# Variants of a minibinder against ribosomal protein uS15

The target is bacterial small ribosomal subunit protein uS15.

Target sequence: MSIDTSKIIEEHKRAAGDTGSPEVQVALLTARIEQLTGHFKVHKQDHHSRRGLLQMVNRRRSLLDYLKRKDNERYKALIEKLGLRR

Starting binder: MSKEEAKKILEENKEKIAKRVEEYAKFRGKEIKVSPDDIKVTDDLKIYDEKDKETGKRSIFAEARLEKDGEVYMVIVNLFSIEIEELILLQ

The predicted pose of the binder on its target:
């Protein structure tokens, strides 16, 4: 199943043309993480993909921590929308 | 951080981890009851010391396991904060 990046950008963009805000980046990472978790149901011992997963998780955490420092209300809205817990 | 230190952190925080795993799953639409005994820390514990290239933020993660109702999950735990970063069904 392929990720529809245009749809994710549209659902999370802050303004027209926004492809790089924390909200968009976190949403894209979350979708990629979810796609990869489906991979692990089939390929349970693929440790190369597991490392890539953890790099995305770390990147997502960094962006969320940044957003929380810069604008706590945007942070709260984003984690609620994506079902992420801090 | 050594594997032994990471195991100790996980073992000492199993109650908190279990509660946070329950909360994390609920936000994802899954109701499961988790006890500390359902959280497994294995001898092959994997630890990831990651630094984000753009922000410089360093985090150390460990893979714990949740075994509940015939399902096995990978639980990604941030060892600095004891927060659940991701919960991944393996089987």
């Amino acid at each position: 199943m392929s990720i529809d990046t245009s749809k994710i950008i549209e659902e999370h963009k802050r303004a027209a043309g926004d492809t790089g805000s924390p909200e968009v980046q976190v949403a894209l990472l979350t979708a990629r993480i979810e796609q990869l978790t489906g991979h692990f149901k089939v390929h349970k011992q693929d440790h190369h993909s597991r490392r890539g997963l953890l790099q995305m998780v770390n990147r997502r955490r960094s962006l969320l921590d940044y957003l929380k420092r810069k604008d706590n209300e945007r942070y709260k809205a984003l984690i609620e929308k994506l079902g992420l817990r801090r | 951080m050594s594997k032994e230190e990471a195991k100790k952190i996980l073992e000492e925080n199993k109650e908190k981890i279990a509660k946070r795993v329950e909360e994390y799953a609920k936000f994802r639409g899954k109701e499961i009851k988790v006890s500390p005994d359902d959280i497994k820390v294995t001898d092959d514990l994997k630890i990831y010391d990651e630094k984000d290239k753009e922000t410089g933020k360093r985090s150390i993660f460990a893979e714990a396991r949740l075994e509940k109702d015939g399902e096995v999950y990978m639980v990604i735990v941030n060892l600095f904060s004891i927060e659940i970063e991701e919960l991944i069904l393996l089987q």

All structures here are computed, and every effect on binding is a prediction rather than a measurement.

## Step 1: binder position 61

Following the swap of phenylalanine 61 to valine, the binder is predicted to hold the target more tightly. On strand 2, valine keeps the ring's contacts with target Leu54 and Asn58 but gives up Val57. Binder Tyr48 gains contacts with target Gln55 and Asn58, so the smaller side chain may let it settle closer, although binder Arg28 loses a salt bridge to target Glu34. Val61 is carried forward.

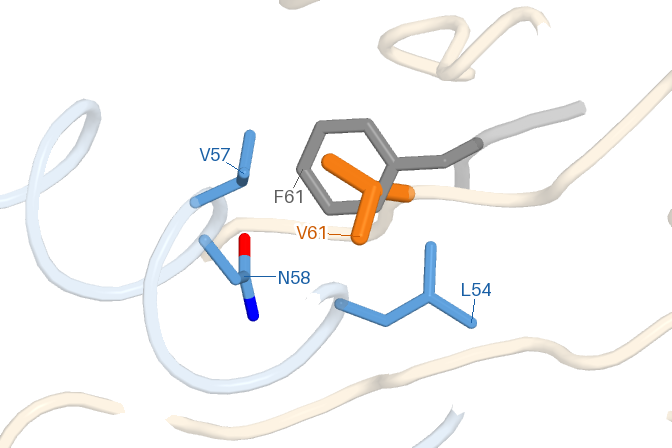
Phenylalanine 61 (old side chain, gray) to valine (new, orange), with target Leu54, Val57 and Asn58 in blue. The close-ups each come from a single predicted structure, whose polar contacts are dashed; only those that persist from model to model count as bonds in the text.

## Step 2: binder position 47

The isoleucine 47 to threonine variant is predicted to bind about as well as the best design so far. Isoleucine on strand 1 only grazes target Leu54, and threonine is similarly marginal beside target Arg51 and Leu54. Ile47 stays.

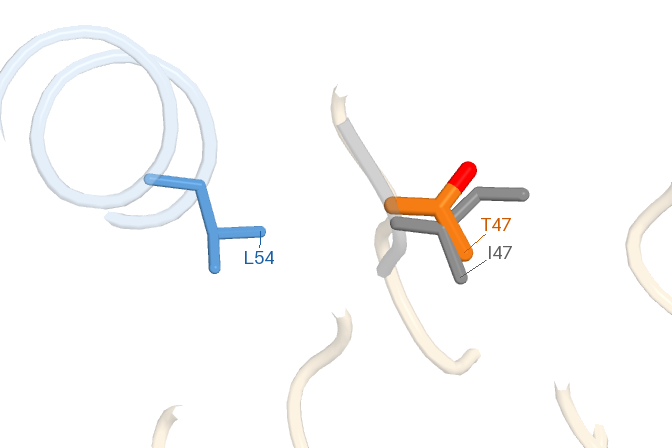
Isoleucine 47 to threonine, with target Leu54.

## Step 3: binder positions 20, 76 and 91

For arginine 20 to glutamate, isoleucine 76 to methionine and glutamine 91 to isoleucine, the predicted outcome against the best design so far is a loss. Glu20 gains a salt bridge to target Arg85, while Met76 and Ile91 keep their predecessors' partners. However, binder Ser59 loses a hydrogen bond to target Asn58, and binder Val61 leaves target Leu54. The longer methionine may disturb this central packing, but no swap is isolated. None is kept.

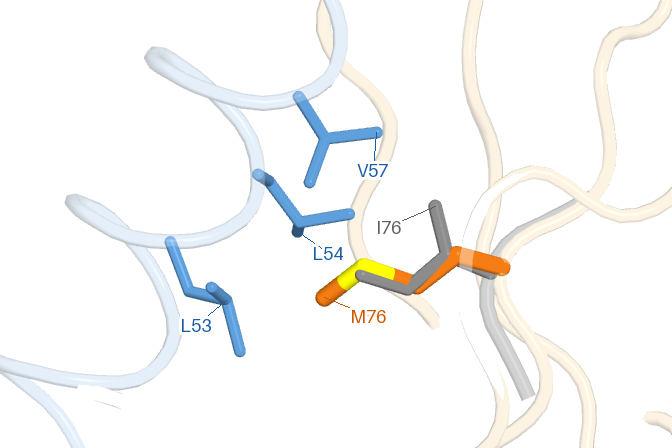
Isoleucine 76 to methionine, with target Leu53, Leu54 and Val57.

## Step 4: binder position 55

The threonine 55 to asparagine variant is modelled to engage the target about as strongly as the best design so far. This loop residue trades packing against target Tyr66 for a faint contact with target Arg69, apparently at little cost. Thr55 stays.

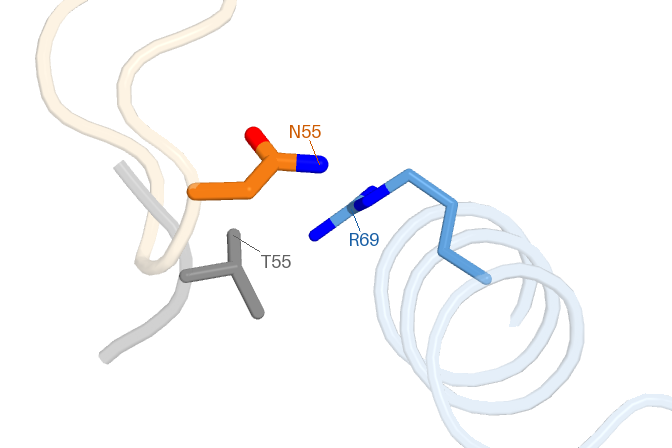
Threonine 55 to asparagine near target Arg69, with the old binder laid onto the new pose.

## Step 5: binder position 86

For glutamate 86 to tyrosine, the predicted change in binding is essentially none. The strand 4 glutamate forms a salt bridge with target Arg60. Tyrosine gives that up but reaches target Leu53 and hydrogen-bonds to target Thr37, which looks like an even trade. Glu86 stays.

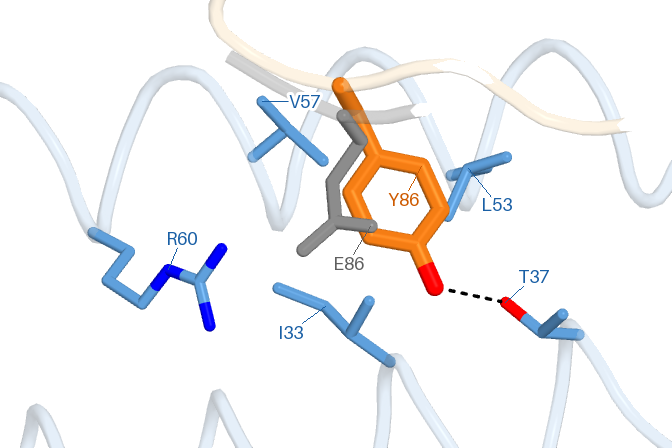
Glutamate 86 to tyrosine, with target Ile33, Thr37, Leu53, Val57 and Arg60.

## Step 6: binder position 60

Following isoleucine 60 to valine, the binder is expected to bind about as tightly as the best design so far. Both residues merely brush target Asn58, so shortening the side chain removes little from the interface. The swap is not kept.

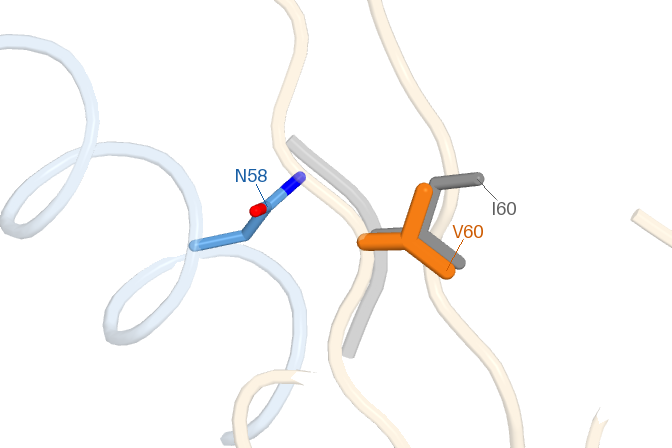
Isoleucine 60 to valine, with target Asn58.

## Step 7: binder positions 23, 48 and 63

The variant with glutamate 23 to aspartate, tyrosine 48 to histidine and glutamate 63 to tyrosine is predicted to bind far worse. Beforehand, binder Glu23 and Glu63 pair with target Arg85 and Arg50 respectively, and binder Tyr48 lies across target Leu54, Gln55 and Asn58. The variant cannot be placed reliably on the target, so its contacts offer no explanation. It is dropped.

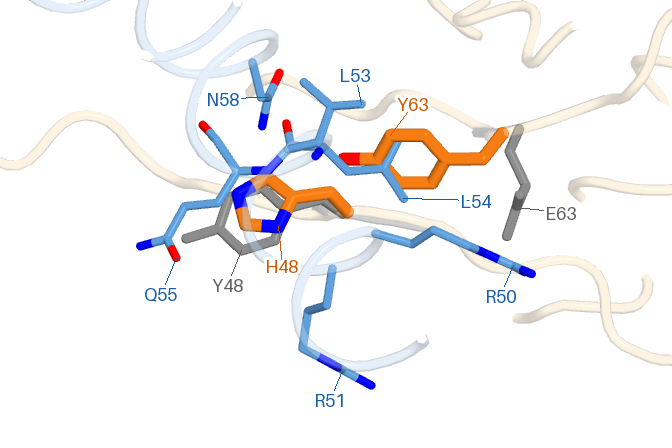
Tyrosine 48 to histidine and glutamate 63 to tyrosine, laid onto the earlier pose near target Arg50, Leu54, Gln55 and Asn58.

## Step 8: binder positions 46 and 76

For lysine 46 to aspartate with isoleucine 76 to tryptophan, the computed outcome is a large loss. Lys46 rests against target Leu54, while binder Ile76 on strand 3 covers the target's hydrophobic Leu53, Leu54 and Val57. Tryptophan may be too bulky there, though no trustworthy complex emerges and the charge reversal could also matter. Neither swap is kept.

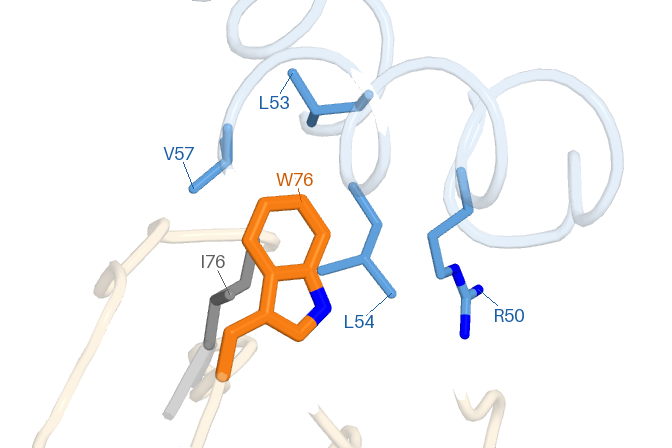
Isoleucine 76 to tryptophan, with target Arg50, Leu53, Leu54 and Val57.

## Step 9: binder positions 28, 48 and 59

With arginine 28 to isoleucine, tyrosine 48 to leucine and serine 59 to glutamine, the binder is modelled to engage less strongly than the best design so far. Position 28 has no stable partner before or after. Leu48 keeps the tyrosine's packing but lacks its hydrogen bond to target Gln55, while binder Gln59 trades a hydrogen bond to target Asn58 for one to Asp65. The lost polar contacts may contribute. All three swaps are dropped.

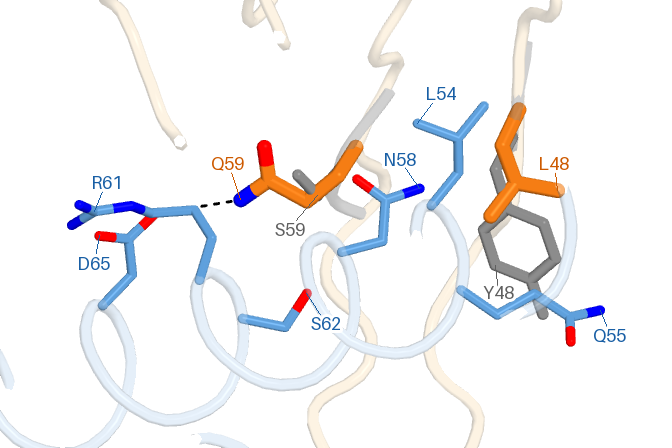
Tyrosine 48 to leucine and serine 59 to glutamine, with target Leu54, Gln55, Asn58, Arg61 and Asp65.

## Step 10: binder positions 48 and 63

For tyrosine 48 to methionine with glutamate 63 to tryptophan, the predicted change in binding is negligible. Met48 keeps the same packing, losing the hydrogen bond to target Gln55 but adding a backbone bond with target Asn58. Binder Trp63 replaces the salt bridge to target Arg50 with packing against Arg50 and Leu54, which may compensate. Neither swap is kept.

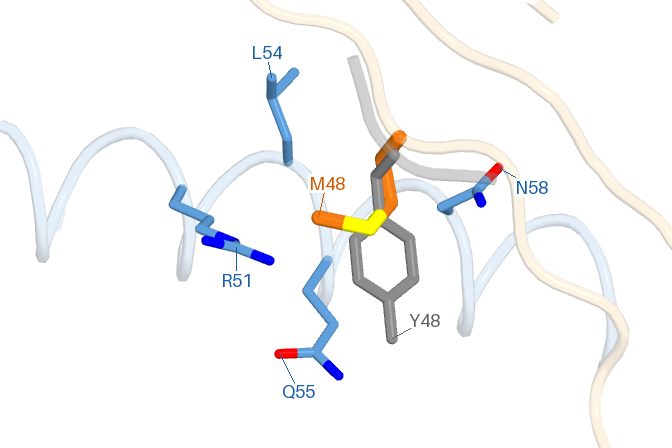
Tyrosine 48 to methionine, with target Arg51, Leu54, Gln55 and Asn58.

## Step 11: binder position 52

Following aspartate 52 to asparagine, predicted binding is about as tight as in the best design so far. The neutral residue loses steady contact, and the salt bridges from binder positions 52 and 54 to target Arg59 disappear. These loop charge pairs seem to contribute little. Asp52 stays.

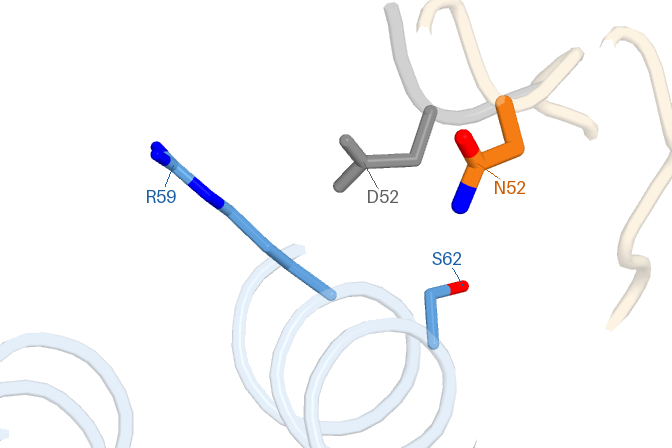
Aspartate 52 to asparagine, with target Arg59 and Ser62.

## Step 12: binder positions 44 and 63

The variant with aspartate 44 to leucine and glutamate 63 to tyrosine is predicted to bind far worse. Asp44 has no steady partner beforehand, Glu63 pairs with target Arg50, and the variant has no dependable placement. Tyr63 also appears in step 7 and is therefore suspect, but it is not tested alone. Since Trp63 is tolerated in step 10, neither bulk nor the lost salt bridge is a sufficient explanation. Both swaps are dropped.

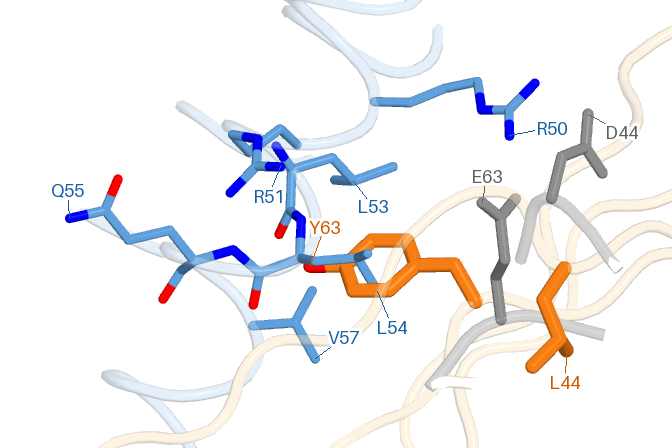
Glutamate 63 to tyrosine and aspartate 44 to leucine, laid onto the earlier pose near target Arg50, Arg51 and Leu54.

## Step 13: binder positions 50, 61 and 76

For glutamate 50 to asparagine, valine 61 to threonine and isoleucine 76 to tryptophan, the predicted outcome is a large loss. Glu50 only skims target Asn58, whereas binder Val61 and Ile76 both press against target Leu54. The new complex is too uncertain to interpret. Trp76 recurs from step 8, strengthening the suspicion of crowding, although a polar threonine may also suit this patch poorly. None is kept.

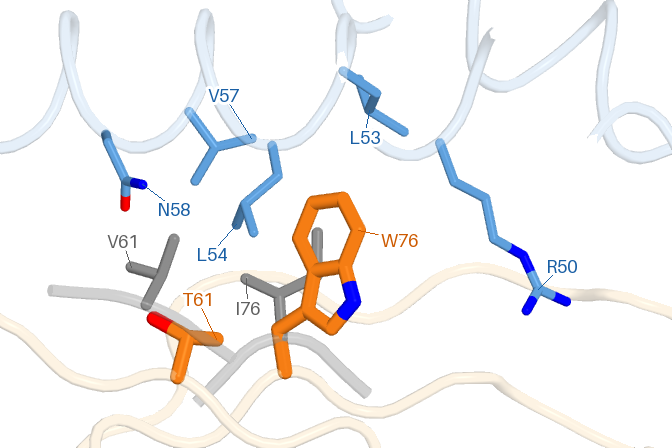
Isoleucine 76 to tryptophan and valine 61 to threonine, with target Leu53, Leu54, Val57 and Asn58.

## Step 14: binder position 57

The lysine 57 to glutamate variant is modelled to engage the target more strongly than the best design so far. The loop lysine places a positive charge near target Arg69. Glutamate turns that likely repulsion into a salt bridge and lies against target Ser62, Asp65 and Tyr66. These gains appear to outweigh its closeness to the negative Asp65. Glu57 is carried forward.

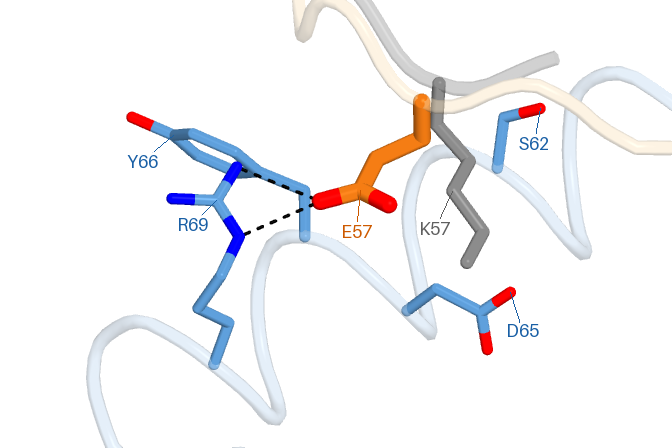
Lysine 57 to glutamate, with target Ser62, Asp65, Tyr66 and Arg69.

## Step 15: binder positions 59 and 86

For serine 59 to asparagine with glutamate 86 to aspartate, the computed change in binding is essentially none. Asn59 keeps the backbone bond with target Asn58 and redirects its other hydrogen bonding to target Ser62 and Asp65. The shorter binder Asp86 still pairs with target Arg60 but no longer reaches Ile33. Neither swap is kept.

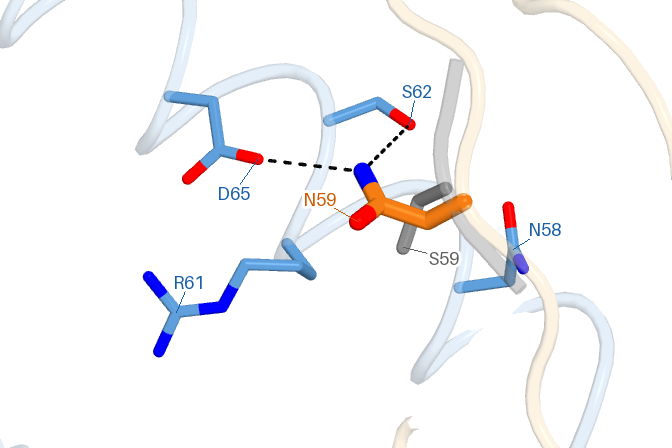
Serine 59 to asparagine, with target Asn58, Arg61, Ser62 and Asp65.

## Step 16: binder positions 27, 57 and 86

Following phenylalanine 27 to aspartate, glutamate 57 to aspartate and glutamate 86 to histidine, the binder is predicted to bind less tightly. On helix 1, Asp27 loses the ring's packing against target Gly83, Leu84 and Arg85. Binder Asp57 retains only the salt bridge to target Arg69, and binder His86 exchanges target Arg60 for Leu53 and Thr37. A similar exchange is neutral in step 5, so lost packing at binder positions 27 and 57 is the likelier cause. The variant is dropped.

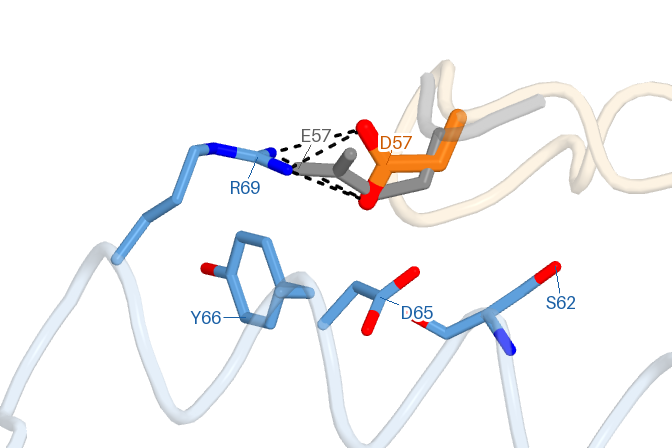
Glutamate 57 to aspartate, with target Ser62, Asp65, Tyr66 and Arg69.

## Step 17: binder positions 45, 57 and 60

The variant with leucine 45 to phenylalanine, glutamate 57 to isoleucine and isoleucine 60 to proline is predicted to bind better. Ile57 gives up the salt bridge to target Arg69, but keeps the packing, adds a backbone hydrogen bond with target Ser62 and removes the like charge beside target Asp65. Binder Phe45 and Pro60 hardly meet the target but may reshape their loops, as binder Asp44 now pairs with target Arg50. The credit cannot be divided, and all three are carried forward.

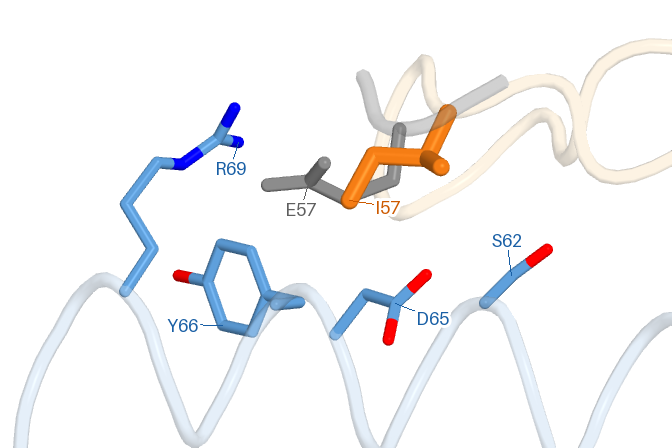
Glutamate 57 to isoleucine, with target Ser62, Asp65, Tyr66 and Arg69.

## Step 18: binder positions 27 and 48

For phenylalanine 27 to isoleucine with tyrosine 48 to asparagine, the predicted outcome against the best design so far is a gain. Asn48 loses target Arg51, stays against Leu54, Gln55 and Asn58, and adds hydrogen bonds with Asn58. Binder Ile27 shifts to target Arg86, while binder Arg28 now bonds to the backbone of target Gly83 and Arg85, where the phenylalanine had packed. Either set of polar contacts could explain the gain. Both swaps are kept.

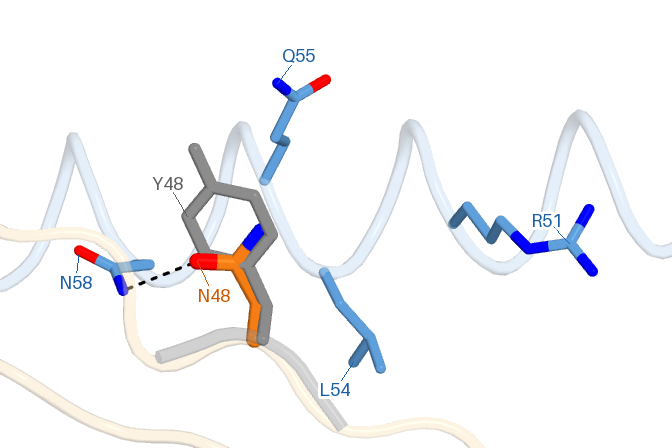
Tyrosine 48 to asparagine, with target Arg51, Leu54, Gln55 and Asn58.

## The best design

The step 18 variant is the best overall, differing from the start by Ile27, Phe45, Asn48, Ile57, Pro60 and Val61. It is predicted to bind far better than the starting binder, and its interface is modelled with confidence.

Final binder: MSKEEAKKILEENKEKIAKRVEEYAKIRGKEIKVSPDDIKVTDDFKINDEKDKETGIRSPVAEARLEKDGEVYMVIVNLFSIEIEELILLQ

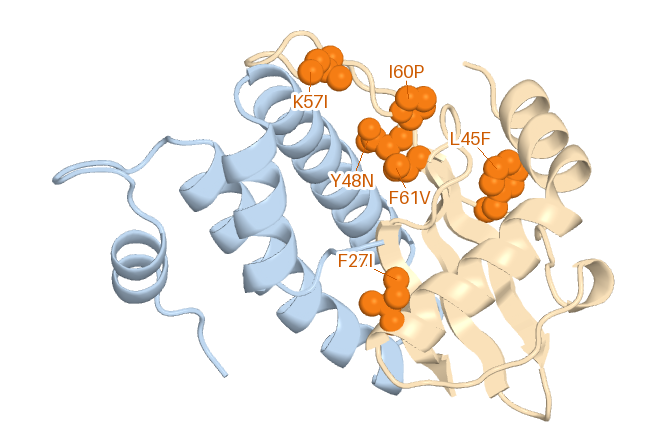
The final complex, with the target pale blue, the binder pale orange and the side chains that differ from the start as orange spheres.

## What this target wants from a binder

The predictions favor modest aliphatic side chains over the target's helical patch of Leu53, Leu54 and Val57. At binder position 61, valine outranks phenylalanine. At 76, isoleucine is the safest choice, since every variant with methionine or tryptophan ranks lower, though each carries other swaps. Beside this patch, target Asn58 takes hydrogen bonds from small polar residues, binder Asn48 and Ser59.

Binder position 57 appears to want a side chain that packs against target Ser62, Asp65 and Tyr66 without bringing positive charge near Arg69. Glutamate and isoleucine both fit, while lysine is best avoided. At the target's C-terminal loop, the favored design combines a hydrophobic binder Ile27 with backbone-binding Arg28.

Acidic binder residues at 44, 52, 54, 63, 85 and 86 meet the target's many arginines, but several of these salt bridges can be lost or traded for packing at little predicted cost. Tyrosine at 63 and tryptophan at 76 warrant the most caution, as each appears only in variants predicted to bind far worse.